User: The target is a helix-turn-helix transcriptional regulator from Comamonadaceae.

Target sequence: MTRERKSRSEAEAIGFHLQQARKACGYTLEDVQNRTGVNVGQLSRFEAGQFTFITDNLQKFMNLLQESNVPVERHPQLVQRFAALLDRSPQHKVAATALIAALECLQ

Starting antibody Fv, with heavy (HC) and light (LC) chains each numbered sequentially: VH: EVQLVESGGGLVQPGGSLRLSCAASGFTFSFYDMNWVRQAPGKGLEWVSYITRNGASTYYADSVKGRFTISRDNAKNSLYLQMNSLRAEDTAVYYCARGDLLFTGFSWTYYFSYWGQGTLVTVSS VL: DIVMTQSPLSLPVTPGEPASISCRSSQSLLLSNGYNFLDWYLQKPGQSPQLLIYLASTRFSGVPDRFSGSGSGTDFTLKISRVEAEDVGVYYCMQSFRGYTFGQGTRLEIK

Co-folded model of the target and the binder:
């Protein structure tokens, strides 16, 4: 639970970023309500920056967006480099596949 | 290879209209939010408009709000900017730009990873 | 609105020498999660802009190590440790804290 007061400027920035992320996930405010239990009116106020603290309900909204696998290119430069490596030779493809398997064993 | 190619620029009189297009290739267009950014001759860059990947939400700079309309057709891999009630200050090179979202651990950030070569719009009598 | 101010507006440099470009915002770009929402772009002559630095200090893929970003809050700096001929162009900072606003640009030229 955070007790740090957010300035109006920061709250508006957080709200702006939350709205962008929610829409990028393809969620309506009702979708977020159904998944978090936070009512649509409160979610709308969060996106408008109408808060002073990161409350439990605001944290639920943030957690939902962080947990969602948005169909967006993540780390696009790294993915492009990896794809090029897979295509360079059969030996690179085999080695890269083995590397991924090894990394998947990490906790 | 990511490519963005703008078209539709030209000379138009004040109060006129013009429609810009941006053809996208080399990536899955429907996975990315898209932007228009403009640059007046000899001047700096100005963000103009943003549209979400599904086309459902749009955002505009105050200087163009109510006059410009951004849209997209994901089936055609195309982005559009309808410019109405044009003014001399709208004279600029217009770039389409791909908006990339990145997780920063517990918030999101945006950067413009790929840009087209631009199309010139001249608004003069 | 957030106003971005760059200095100098013109920066002549000798190849091999360092360069430093300043960007100041009218409001803090620092979010309480520790990130600054400031990017740097380069527009080479006759070209469209290209991304160099995002989140104030993180180099974009393929950007040489000689480029570095620093600063926090309202004051940010782009440094080039050793200028090369290919580095000429106009450098823009941009805030993404709330909306998107570019600085007016800094033209880097070879003496």
């Amino acid at each position: 639970m955070t007790r740090e007061r957010k300035s109006r400027s920061e709250a508006e920035a957080i709200g702006f970023h939350l709205q962008q992320a929610r829409k990028a996930c393809g969620y309506t405010l009702e979708d977020v309500q159904n998944r978090t239990g936070v009512n649509v009116g409160q979610l709308s106020r969060f996106e408008a920056g109408q808060f002073t603290f990161i409350t439990d309900n605001l944290q639920k909204f943030m957690n939902l967006l962080q947990e969602s696998n948005v169909p967006v290119e993540r780390h696009p430069q790294l993915v492009q480099r990896f794809a090029a490596l897979l295509d360079r030779s059969p030996q690179h493809k085999v080695a890269a596949t083995a590397l991924i398997a090894a990394l998947e064993c990490l906790q | 290879e990511v490519q963005l190619v703008e078209s539709g620029g030209g000379l138009v009189q004040p109060g006129g209209s013009l429609r810009l297009s941006c053809a996208a290739s080399g990536f899955t267009f429907s996975f990315y939010d898209m932007n228009w950014v403009r640059q007046a001759p000899g001047k700096g860059l100005e963000w103009v408009s943003y549209i979400t990947r599904n086309g459902a939400s749009t955002y505009y700079a105050d200087s163009v709000k109510g006059r410009f309309t951004i849209s997209r057709d994901n089936a055609k891999n195309s982005l559009y900017l309808q410019m109405n009630s044009l003014r001399a200050e709208d004279t600029a090179v217009y770039y389409c730009a791909r908006g990339d979202l990145l997780f920063t651990g517990f918030s999101w950030t945006y950067y413009f990873s790929y840009w087209g070569q631009g199309t010139l719009v001249t608004v003069s009598s | 609105d957030i106003v971005m101010t760059q200095s100098p507006l013109s920066l002549p440099v000798t190849p091999g020498e360092p360069a430093s470009i300043s960007c100041r915002s009218s409001q803090s770009l620092l979010l309480s999660n520790g990130y600054n929402f400031l990017d740097w772009y380069l527009q080479k002559p006759g070209q469209s802009p290209q991304l160099l630095i995002y989140l104030a200090s993180t180099r974009f893929s393929g950007v040489p190590d000689r480029f570095s970003g620093s600063g926090s809050g309202t004051d940010f700096t782009l440094k080039i440790s050793r200028v090369e001929a290919e580095d000429v162009g106009v450098y823009y900072c941009m805030q993404s804290f709330r909306g998107y606003t570019f600085g007016q640009g800094t033209r880097l030229e070879i003496k």

Advisor: All structures and outcomes discussed here come from computation, not from measurements of binding.

User: How does HC F106I with LC L31T fare?

Advisor: It ranks worse than the start. LC L31, in CDR-L1, rests against target E10 and I14, while HC F106 has no stable contact. Threonine may cover I14 less well, but the design cannot be placed reliably, so the cause is uncertain.

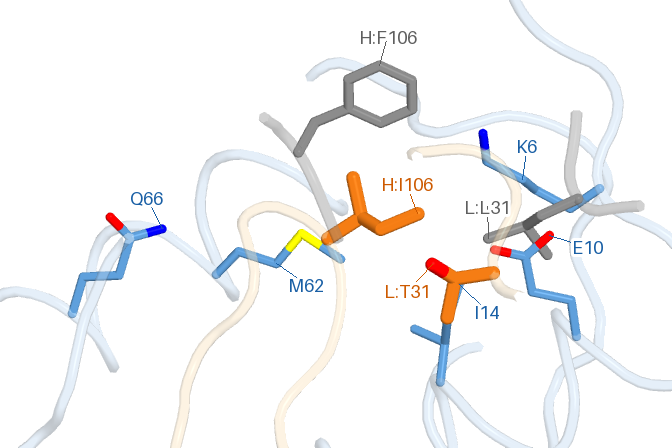
HC F106I and LC L31T near target E10, I14, M62 and Q66, with old side chains gray, new ones orange and target residues blue. Here and below, any dashes link polar atoms that lie close in one sampled model; some don't hold up in repeat predictions, and the text doesn't count them.

User: What about HC R53W/Y114S?

Advisor: This pair is predicted to be strongly deleterious. HC R53, in CDR-H2, hydrogen-bonds to the backbone of target P71, and HC Y114 makes no lasting contact. Tryptophan lacks arginine's flexible reach, a possible explanation, though no dependable pose emerges.

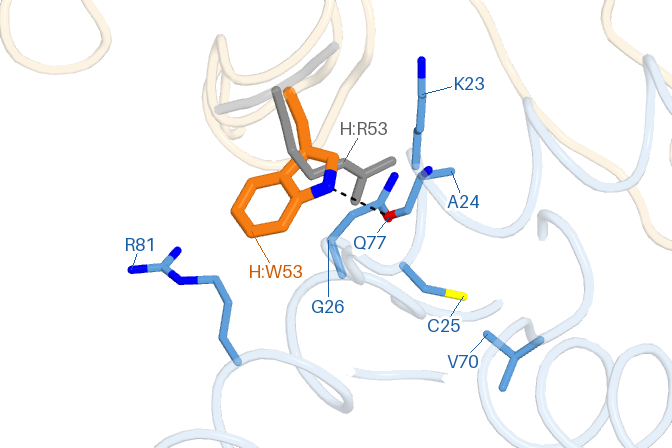
HC R53W with target K23 to G26, V70, Q77 and R81.

User: And HC L102F with LC F97R?

Advisor: The design ranks far worse, and its pose is unresolved. LC F97, in CDR-L3, lies against target S9 and A13 and bonds to H17 through its backbone. Arginine may suit that small-residue surface poorly. HC L102 has no consistent contact, but its edit could contribute.

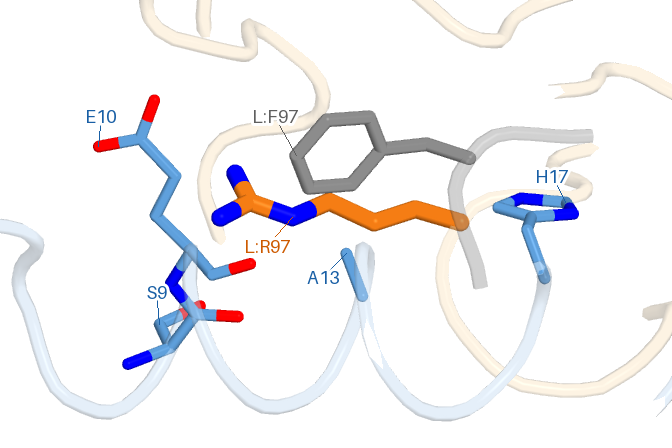
LC F97R beside target S9, E10, A13 and H17.

User: What does HC F31N with LC F37Y do?

Advisor: It ranks better and becomes the current lead. HC F31, in CDR-H1, only grazes target P71, and asparagine settles on no partner. LC Y37, in CDR-L1, keeps an aromatic ring against H17. In CDR-H3, HC L101 shifts from target V72 to A21, HC F106 reaches I54 and HC W108 reaches L18, so the loop may sit better.

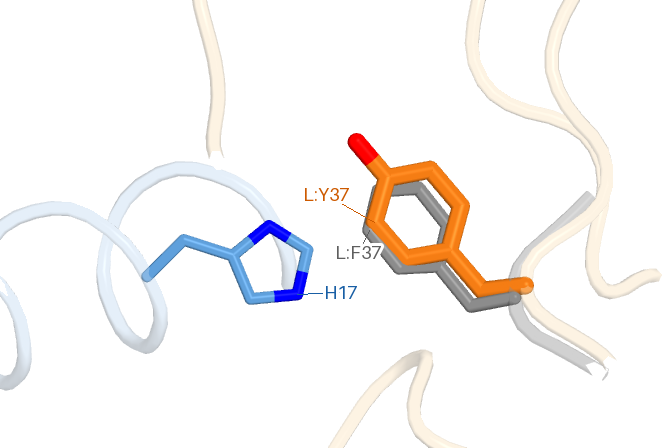
LC F37Y at target H17, with the old binder overlaid on the new pose.

User: How about HC T52S alone?

Advisor: The edit is predicted to be beneficial and joins the current lead. In CDR-H2, threonine presses on target K23, whereas serine just brushes K23 and A24. HC Y50 also loses its packing on Q20. Lost contacts do not explain a gain, though a smaller residue may ease crowding.

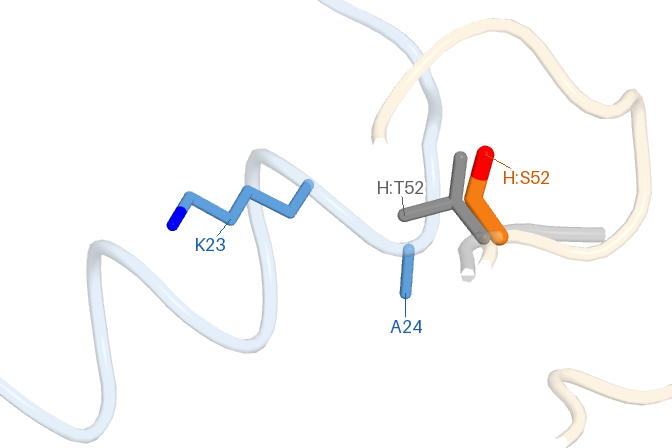
HC T52S near target K23 and A24, with the old binder overlaid on the new pose.

User: What happens with HC D33M/F103Y?

Advisor: This design ranks better and takes over as the current lead. HC M33 meets target A24 as aspartate does, but a nonpolar chain plausibly suits alanine's methyl group more. HC Y103 keeps the packing on Q66 and adds a hydrogen bond there, while a backbone bond to Q77 goes. HC R53 gains bonds to N69 and the A24 backbone. Either edit could be responsible.

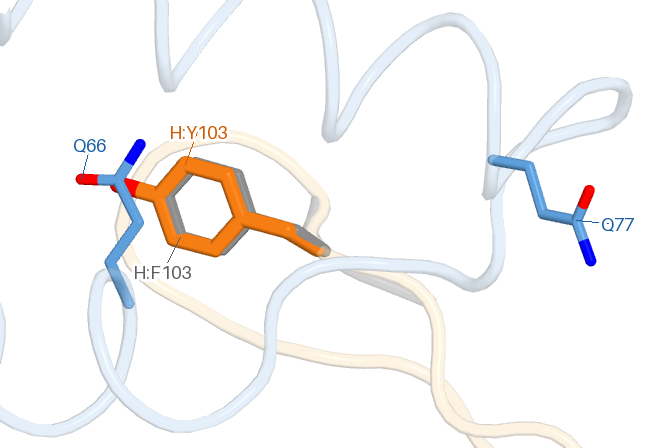
HC F103Y with target Q66 and Q77.

User: And HC Y50W/L101S with LC G99M?

Advisor: Together they are predicted to be strongly deleterious. HC W50 retains the contacts with target Q20 and K23, and LC M99 packs against F16, which glycine hardly reaches. However, HC L101 covers Q20, A21 and N69, while serine only skims N69 and V70. HC T58 also loses its backbone bond to K23. Losing leucine's nonpolar bulk may matter, as may crowding by the larger replacements.

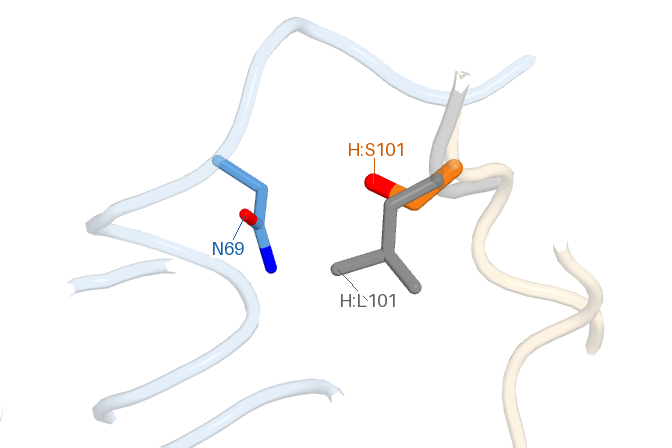
HC L101S near target N69, with the old binder overlaid on the new pose.

User: What about LC F97E/Y100V?

Advisor: It ranks far worse, with no trustworthy pose. These edits remove the CDR-L3 rings lying on target S9, A13 and F16, along with LC Y100's hydrogen bond to Q20. Both charges at LC 97 now accompany large drops, suggesting a preference for a nonpolar ring, though neither appears alone.

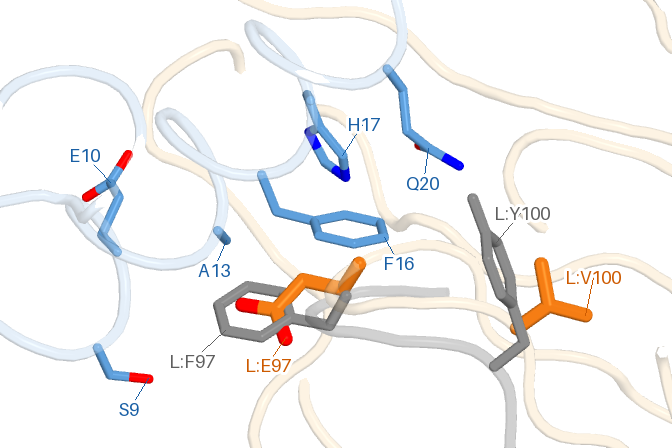
LC F97E/Y100V facing target S9, E10, A13, F16, H17 and Q20.

User: How does HC S57V/L101I compare?

Advisor: It ranks worse than the current lead. HC V57 still touches target K23. HC I101 keeps A21 and N69 but loses Q20, as does HC Y110, and the HC T58 bond to K23 disappears. HC Y50 gains a bond to Q20, apparently not enough. Leucine's shape may matter as well as its hydrophobicity.

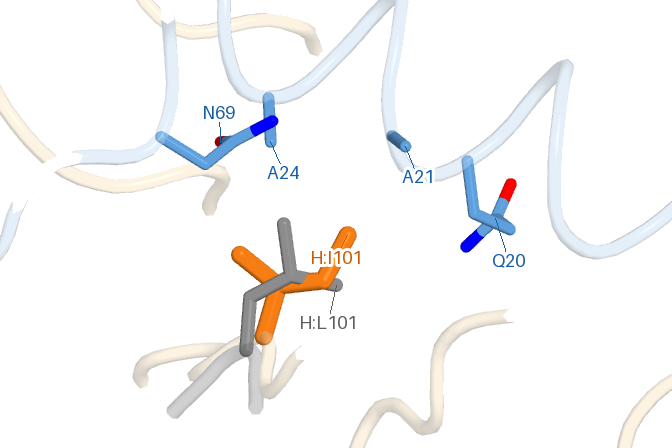
HC L101I among target Q20, A21, A24 and N69.

User: What of HC D100E with LC S32T/S96N?

Advisor: The combination is predicted to be beneficial and becomes the current lead. LC T32, in CDR-L1, preserves serine's hydrogen bonds to target K6 and E10 and adds packing on E4 and E10, plausibly through its extra methyl. LC N96 keeps the backbone bond to H17, and HC 100 has no steady partner either way. HC R53 also gains a bond to the S68 backbone. No single edit can be credited.

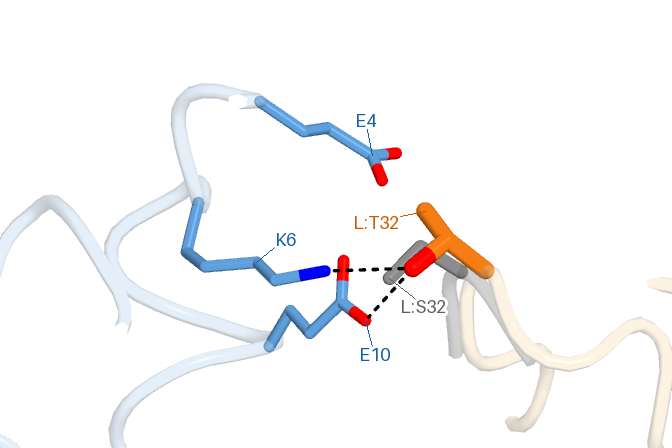
LC S32T with target E4, K6 and E10.

User: And HC Y50R/N54S?

Advisor: This design ranks far worse. HC R50 trades packing on target K23 for packing and a hydrogen bond at Q20, and HC S54 loses asparagine's faint contact with C25 and G26. The bonds from HC R53 to S68 and HC T58 to K23 vanish too. A positive charge near K23 may unsettle CDR-H2.

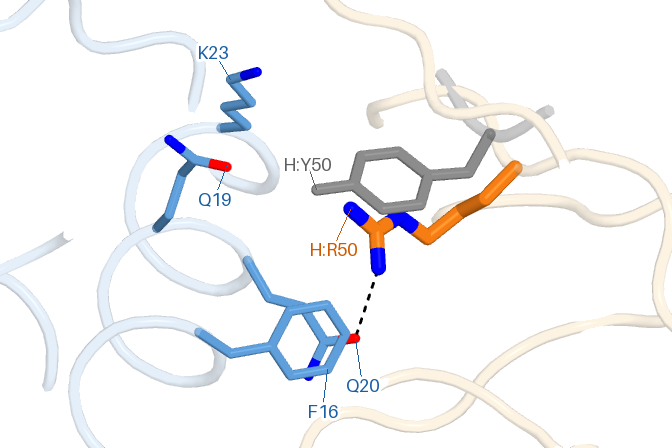
HC Y50R near target F16, Q19, Q20 and K23.

User: What does reverting with HC N31F do?

Advisor: It is predicted to be neutral, so the current lead keeps asparagine. Both side chains lie against target V72 in this setting. That hints that the earlier gain owes more to LC F37Y, although the background has changed.

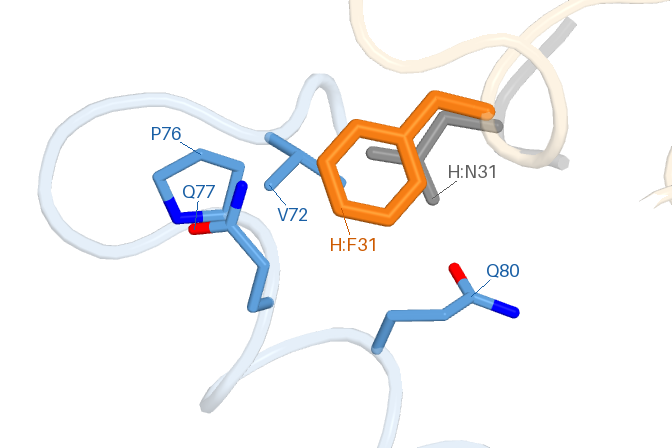
HC N31F near target V72, P76, Q77 and Q80, with the old binder overlaid on the new pose.

User: How about HC S52E/S107G with LC T32H?

Advisor: The predicted effect is strongly deleterious. HC E52 extends from target A24 to K23 and G26, while neighboring HC R53 loses its hold on A24 and N69, again consistent with limited room. HC G107 lacks the hydroxyl that bonds to H17. LC H32 keeps E10 but swaps the K6 bond for one to E4. Each could contribute.

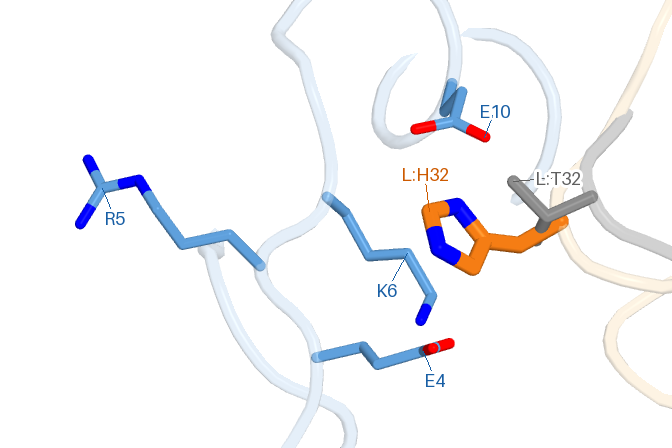
LC T32H with target E4, R5, K6 and E10.

User: And HC Y103S/T109V with LC N96I?

Advisor: It ranks about level, and the current lead stays. HC S103 replaces ring packing on target Q66 with a hydrogen bond, and HC G105 adds a backbone bond there, perhaps compensating. HC V109 gives up only a marginal touch on Q20. LC I96 still bonds to H17 through its backbone, which may explain the tolerance for different side chains.

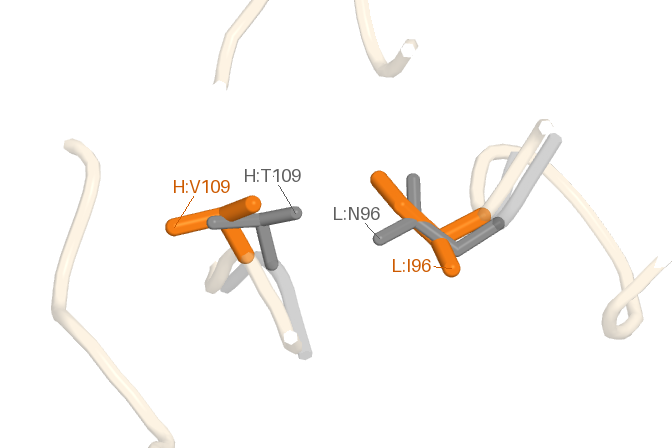
LC N96I and HC T109V, with no target residue near enough to show.

User: Which design is best overall, and what does this target want?

Advisor: The best carries HC F31N/D33M/T52S/D100E/F103Y and LC S32T/F37Y/S96N. It ranks far better than the start, with a confidently predicted interface.

Its sequence: VH: EVQLVESGGGLVQPGGSLRLSCAASGFTFSNYMMNWVRQAPGKGLEWVSYISRNGASTYYADSVKGRFTISRDNAKNSLYLQMNSLRAEDTAVYYCARGELLYTGFSWTYYFSYWGQGTLVTVSS VL: DIVMTQSPLSLPVTPGEPASISCRSSQSLLLTNGYNYLDWYLQKPGQSPQLLIYLASTRFSGVPDRFSGSGSGTDFTLKISRVEAEDVGVYYCMQNFRGYTFGQGTRLEIK

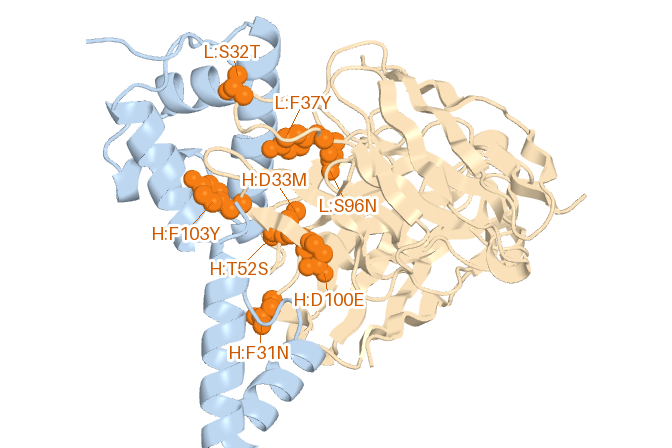
The final complex, with the target pale blue, the binder pale orange and side chains differing from the start as orange spheres.

The predictions favor a binder lying along the target helix from S9 to C25. Aromatic rings suit its early part: LC F97 on S9 and A13, LC Y100 on F16 and LC Y37 on H17. Nearby, they favor LC L31 on I14, a small hydroxyl residue at LC 32 for K6 and E10, and HC S107 bonding to H17. LC R98 forms a salt bridge with E12, though no edit tests it.

Farther along, they favor HC L101 over Q20 and A21, HC Y50 on K23, and nonpolar HC M33 and small HC S52 at A24, with HC R53 reaching S68 and N69. HC 31, HC 103 and LC 96 appear tolerant.

The predictions argue against charge at LC 97, bulk at HC 52, and replacing HC Y50, R53 or L101. Most of these preferences are inferred from combined edits, and only HC T52S shows a gain on its own.